Antibody contacts on an RCK N-terminal domain

The antibody Fv covered a surface of helices, strands and a short loop on an RCK N-terminal domain-containing protein from Chloroflexota. Lysines and acidic residues lay along the helices, while the loop and adjoining strand offered nonpolar side chains. All structures and binding outcomes described here were computed, not measured.

Target: MYIIISGMNNITINLAKKFISDGNEITFIGLDKNKAEEIEKDIGFVTVLGNSYNKSTLIEAGIERANFFVASNMEDEINFLSIKLAKHLNNEIISICLVNKISNKKNFSGEDFDFALEYDEIISDTLNSFIANKFDQLIYTNTDNHTEIRVISVGNDSNLIGKTLNDIDLSKESEVIAIISSSGSISHNLSNTLNPLDKIIIQSTIIYKNNE

Starting antibody: VH: EVQLQESGPSLVKPSQTLSLTCSVTGDSVTSEFWSWIRKFPGNKLEYMGYINTEGIAYYHPSLKSRISITRDTSKNQYYLQLNSVTTEDTATYYCASFQLRVWGAGTTVTVSS VL: DIVLTQSPATLSVTPGDSVSLSCRASQSVSQNLHWYQQKSHESPRLLIKYADTRVSGIPSRFSGSGSGTDFTLSINSVETEDFGMYFCQQTLLGQATFGGGTKLEIK

Numbering runs sequentially along each chain. Antibody residues are marked heavy-chain or light-chain; all others belong to the target.

1. The predicted affinity of the design with heavy-chain F33Y + light-chain Y50R came out far behind that of the starting antibody. Heavy-chain Phe33 had rested on Ile43 and Gly44, while light-chain Tyr50 had lain against Lys33, Ala36, Glu37 and Leu49 and hydrogen-bonded to Glu40. Arginine may have been unwelcome beside Lys33, but no reliable complex emerged to show this.

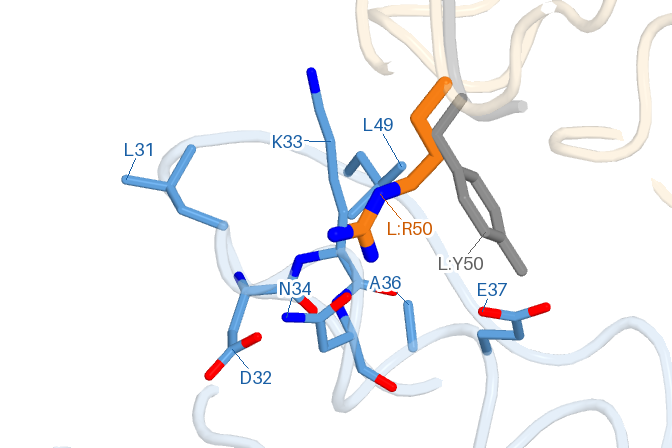
Light-chain Y50R is overlaid on the earlier pose near Lys33, Glu37 and Leu49, with the old side chain gray, the new one orange and target residues blue. These views use one predicted model apiece and draw its polar contacts as dashes; the text goes by what most predictions agree on, which may be fewer bonds.

2. Heavy-chain F98R + light-chain Y50P + T91S was predicted to make a far worse binder. The original residues had covered Gly44, Phe45 and the helix around Glu37, and their replacements could not be placed with confidence. Losing two aromatic rings plausibly cost packing, and proline may also have distorted its loop.

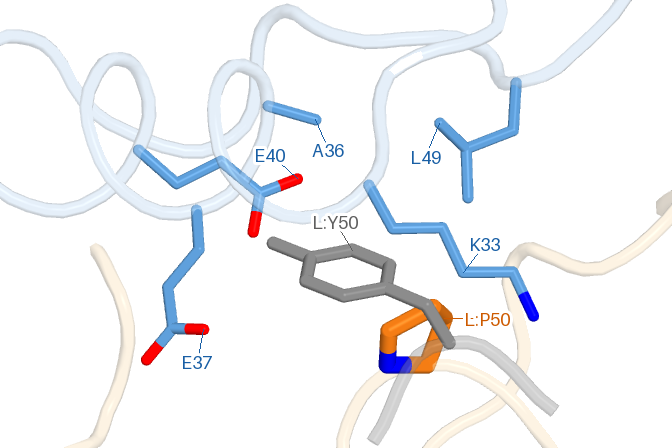
Light-chain Y50P is shown with Lys33, Glu37, Glu40 and Leu49.

3. With heavy-chain Q99R + light-chain L33F + L93G, the antibody was expected to bind much less tightly. Heavy-chain Gln99 had hydrogen-bonded to the Glu37 backbone and touched Lys41, which might repel an arginine. Light-chain Leu93 had met Thr27, Val48 and Ala61, whereas light-chain Leu33 had no consistent target contact. The new binding geometry remained uncertain.

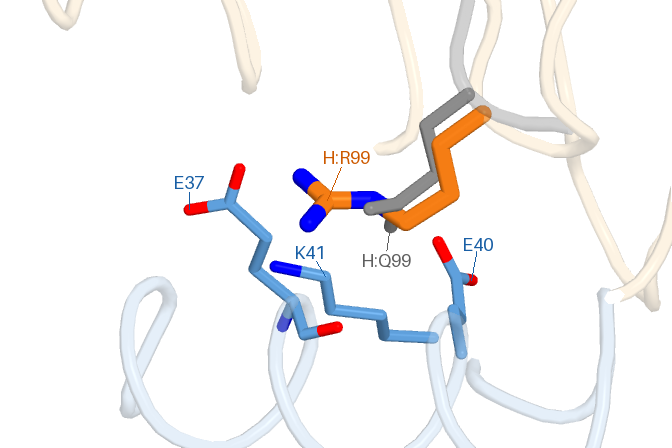
Heavy-chain Q99R is overlaid on the earlier pose beside Glu37, Glu40 and Lys41.

4. What heavy-chain F33G + light-chain G94R produced was tighter predicted binding. Heavy-chain Gly33 exchanged packing on Ile43 and Gly44 for a backbone hydrogen bond with Lys41. Light-chain Arg94 kept the backbone bond to Phe45 and reached Glu25. Heavy-chain Glu32 now met Lys41 and heavy-chain Tyr50 engaged Gly44 and Phe45, although light-chain Asn32 lost a bond to Thr47. Removing the ring may have let the heavy chain settle closer. This became the working design.

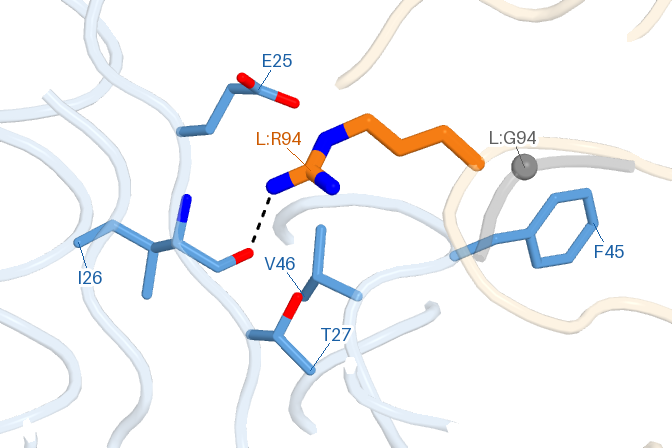
Light-chain G94R is shown with Glu25, Thr27 and Phe45.

5. In modelled affinity, heavy-chain T53L + light-chain K49R + Y50H fell far behind the working design. Heavy-chain Thr53 had hydrogen-bonded to Asp42, light-chain Lys49 had formed a salt bridge with Glu37, and light-chain Tyr50 had bonded to Glu40. Leucine adds bulk and lacks a hydroxyl, but without a dependable structure the cause stayed open.

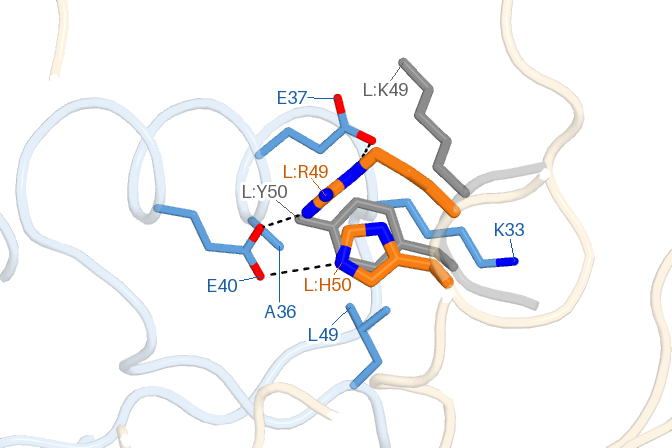
Light-chain K49R + Y50H is shown with Lys33, Glu37 and Glu40.

6. Heavy-chain G33A + T53V + E54L gave what was predicted to be a better binder. Heavy-chain Glu54 had sat near the similarly charged Asp42; leucine instead packed against Lys17 and Ile20. Heavy-chain Val53 gave up threonine's hydroxyl bonds but kept its backbone bond and packing with Asp42, and heavy-chain Ala33 still bonded to Lys41. Light-chain Arg94 gained a bond to Thr27. Trading repulsion for nonpolar contact probably helped, and all three changes were carried forward.

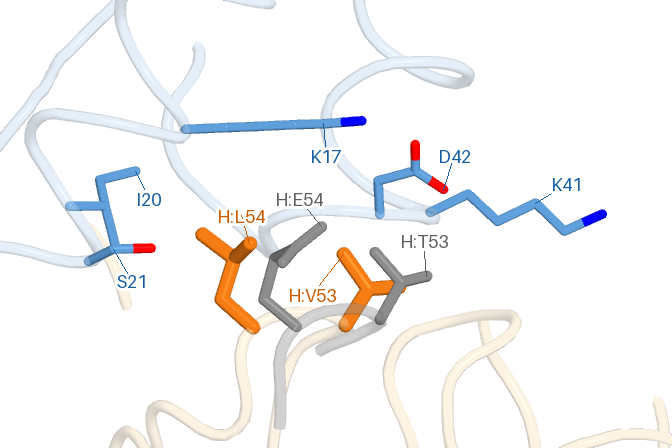
Heavy-chain T53V + E54L is shown with Lys17, Ile20 and Asp42.

7. With heavy-chain E32K + light-chain Q95L, the antibody was expected to bind less tightly. Heavy-chain residue 32 still lay against Lys41, but now carried the same charge, a plausible penalty. Light-chain residue 95 lost only a glancing contact with Phe45, while light-chain Tyr50 stopped packing against Glu40.

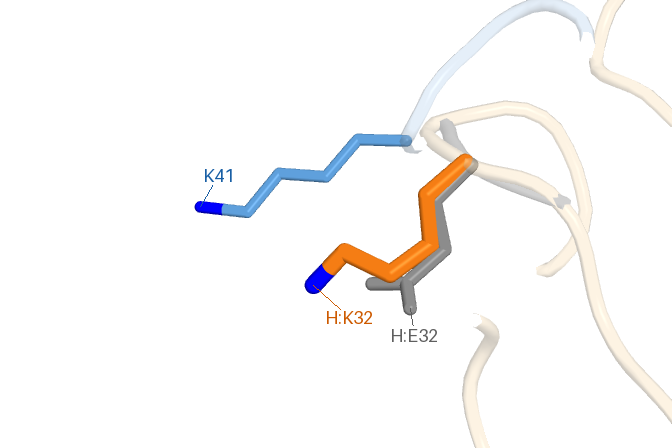
Heavy-chain E32K is shown beside Lys41.

8. Heavy-chain F98H + Q99Y + light-chain T91L produced much weaker predicted binding. Heavy-chain Phe98 had spanned Glu37, Glu40 and Lys41, whereas the smaller, more polar histidine only grazed Glu40. Heavy-chain Tyr99 touched Glu37 without glutamine's hydrogen bond, and light-chain Leu91 stayed on Phe45. Poorer coverage of the helix was a likely explanation.

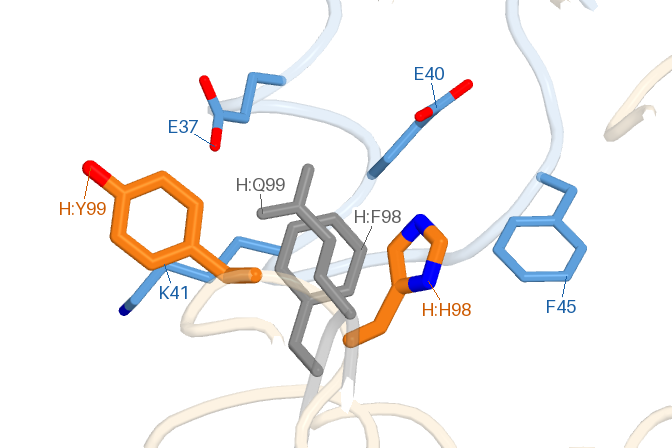
Heavy-chain F98H + Q99Y is shown with Glu37, Glu40, Lys41 and Phe45.

9. The computed affinity of heavy-chain A33V + light-chain S28K + Y50H came out about even with the working design, which was retained. Heavy-chain Val33 preserved the backbone bond to Lys41, and light-chain Lys28 touched Glu60 without serine's hydrogen bond. Light-chain His50 covered less of the helix but kept the bonds to Lys33 and Glu40 and the contact with Leu49. This suggested that histidine alone had not caused the loss in design 5.

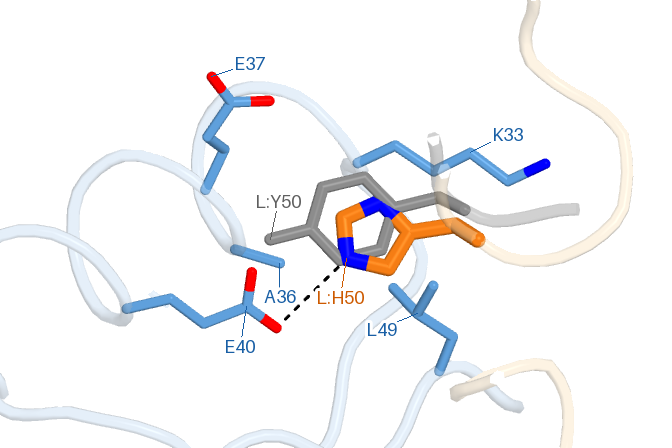
Light-chain Y50H is shown with Lys33, Glu40 and Leu49.

10. Heavy-chain Q99L + light-chain T91G + Q95L was predicted to make a better binder. Heavy-chain residue 99 left Glu37 for Phe45, a natural partner for leucine. Light-chain Gly91 only brushed Phe45, where threonine had packed, perhaps making room for that leucine. Light-chain Leu95 remained marginal, while light-chain Ser30 and Leu93 gained bonds to the backbones of Leu49 and Phe45, respectively. These changes entered the working design together.

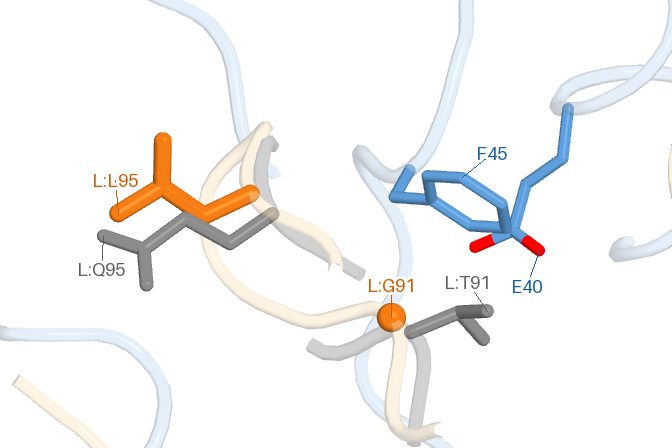
Light-chain T91G + Q95L is shown with Glu40 and Phe45.

11. With heavy-chain V53E + light-chain S28N + L92R, binding was expected to be much looser. Heavy-chain Glu53 formed a salt bridge with Lys17 but brought negative charge beside Asp42. Light-chain Arg92 traded packing on Val48 for a salt bridge with Glu60, to which light-chain Asn28 no longer bonded. The new ion pairs apparently could not repay the repulsion and lost contacts.

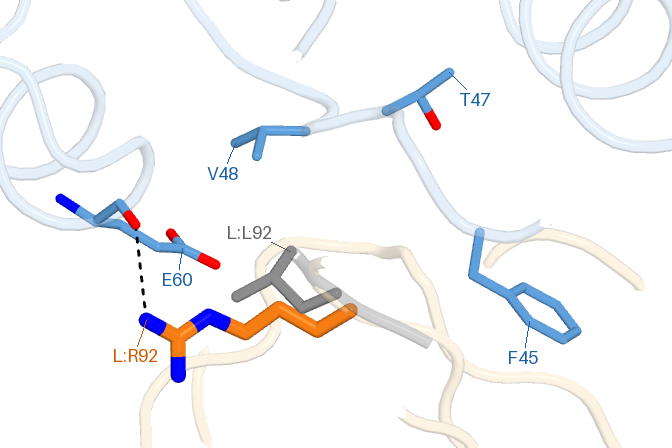
Light-chain L92R is shown with Val48 and Glu60.

12. What light-chain Y50D + D52H + G91V produced was far weaker modelled binding. Aspartate replaced a ring that had lain against the acidic Glu37 and Glu40, histidine removed the charge paired with Lys33, and valine added bulk near Phe45. Any of these could have hurt, and no trustworthy pose distinguished them.

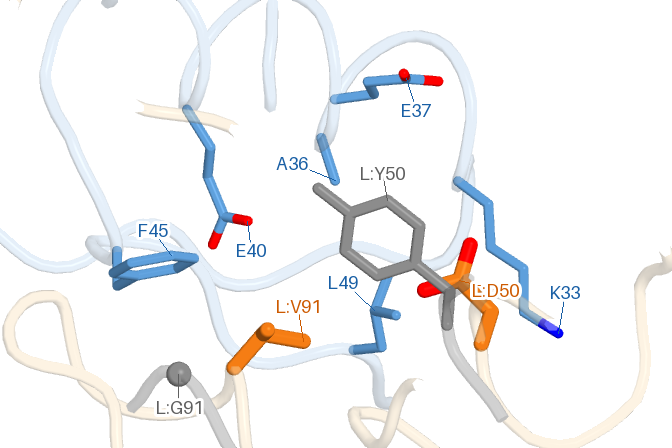
Light-chain Y50D + G91V is overlaid on the earlier pose near Glu37, Glu40 and Phe45.

13. The predicted affinity of light-chain Y50E + D52N came out far behind. Again an acid replaced the tyrosine beside Glu37 and Glu40, and Lys33 lost its charged partner. The complex could not be modelled reliably, but altering these two positions was enough for a large loss even with light-chain Gly91 intact.

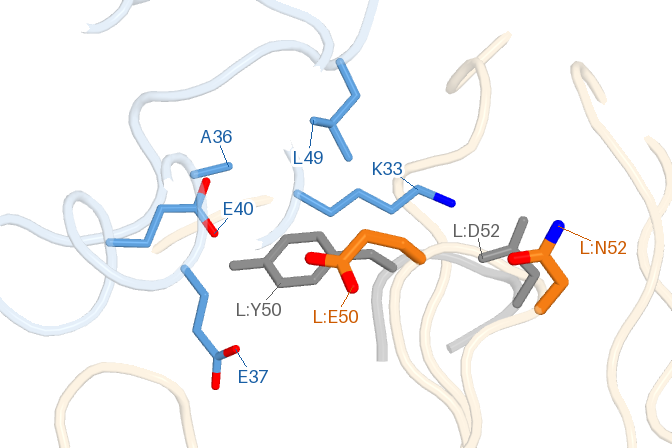
Light-chain Y50E + D52N is overlaid on the earlier pose near Lys33, Glu37 and Glu40.

14. Heavy-chain V53I + L54D + light-chain L95F was predicted to give a far worse binder. Heavy-chain Val53 had fitted against Asp42, heavy-chain Leu54 had covered Lys17 and Ile20, and light-chain Leu95 had skimmed Phe45. No convincing arrangement emerged, although aspartate plausibly sacrificed nonpolar packing and restored the repulsion with Asp42.

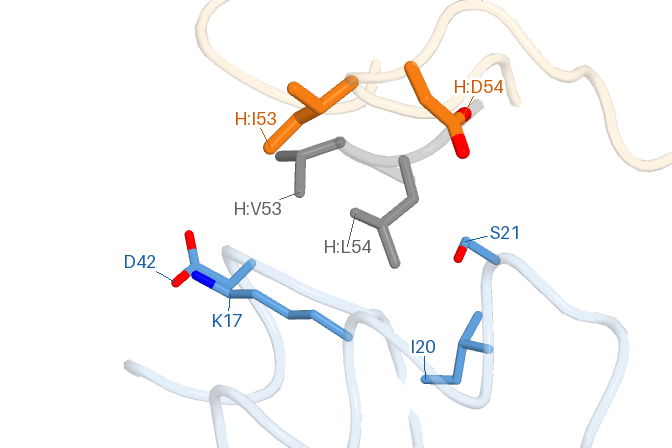
Heavy-chain V53I + L54D is shown with Lys17, Ile20 and Asp42.

Design 10 was the best overall, with far better predicted binding than the start. It carried heavy-chain F33A + T53V + E54L + Q99L and light-chain T91G + G94R + Q95L.

Final antibody: VH: EVQLQESGPSLVKPSQTLSLTCSVTGDSVTSEAWSWIRKFPGNKLEYMGYINVLGIAYYHPSLKSRISITRDTSKNQYYLQLNSVTTEDTATYYCASFLLRVWGAGTTVTVSS VL: DIVLTQSPATLSVTPGDSVSLSCRASQSVSQNLHWYQQKSHESPRLLIKYADTRVSGIPSRFSGSGSGTDFTLSINSVETEDFGMYFCQQGLLRLATFGGGTKLEIK

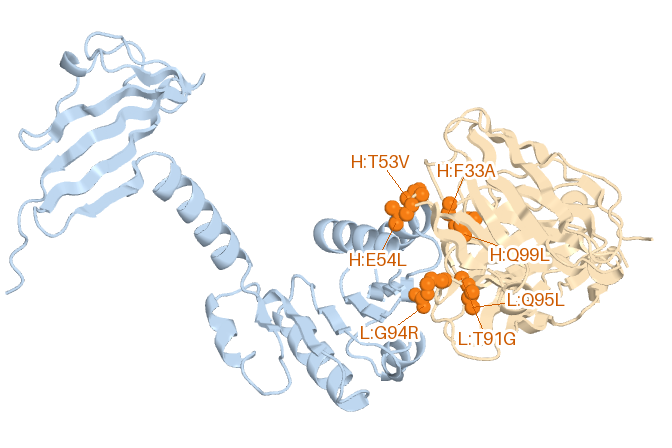
The final complex shows the target in pale blue and the antibody in pale orange, with side chains that differ from the start as orange spheres.

The predictions favored nonpolar packing around Phe45, supplied by heavy-chain Tyr47, Tyr50, Phe98 and Leu99 and light-chain Ala96, with glycine at light-chain 91. They also favored a small residue at heavy-chain 33 and valine at heavy-chain 53, whose backbones bonded to Lys41 and Asp42, and leucine at heavy-chain 54 against Lys17 and Ile20. Light-chain 50 suited a ring able to hydrogen-bond to Glu40, and light-chain 92 a leucine against Val48.

Complementary charges completed the favored interface: light-chain Asp52 with Lys33, light-chain Arg94 with Glu25, and light-chain Lys49 and heavy-chain Arg101 with Glu37. The predictions argued against acids at heavy-chain 53 or 54 or light-chain 50, positive charge beside Lys41, and replacing heavy-chain Phe98. Because every design combined changes, each single-position preference remained an inference.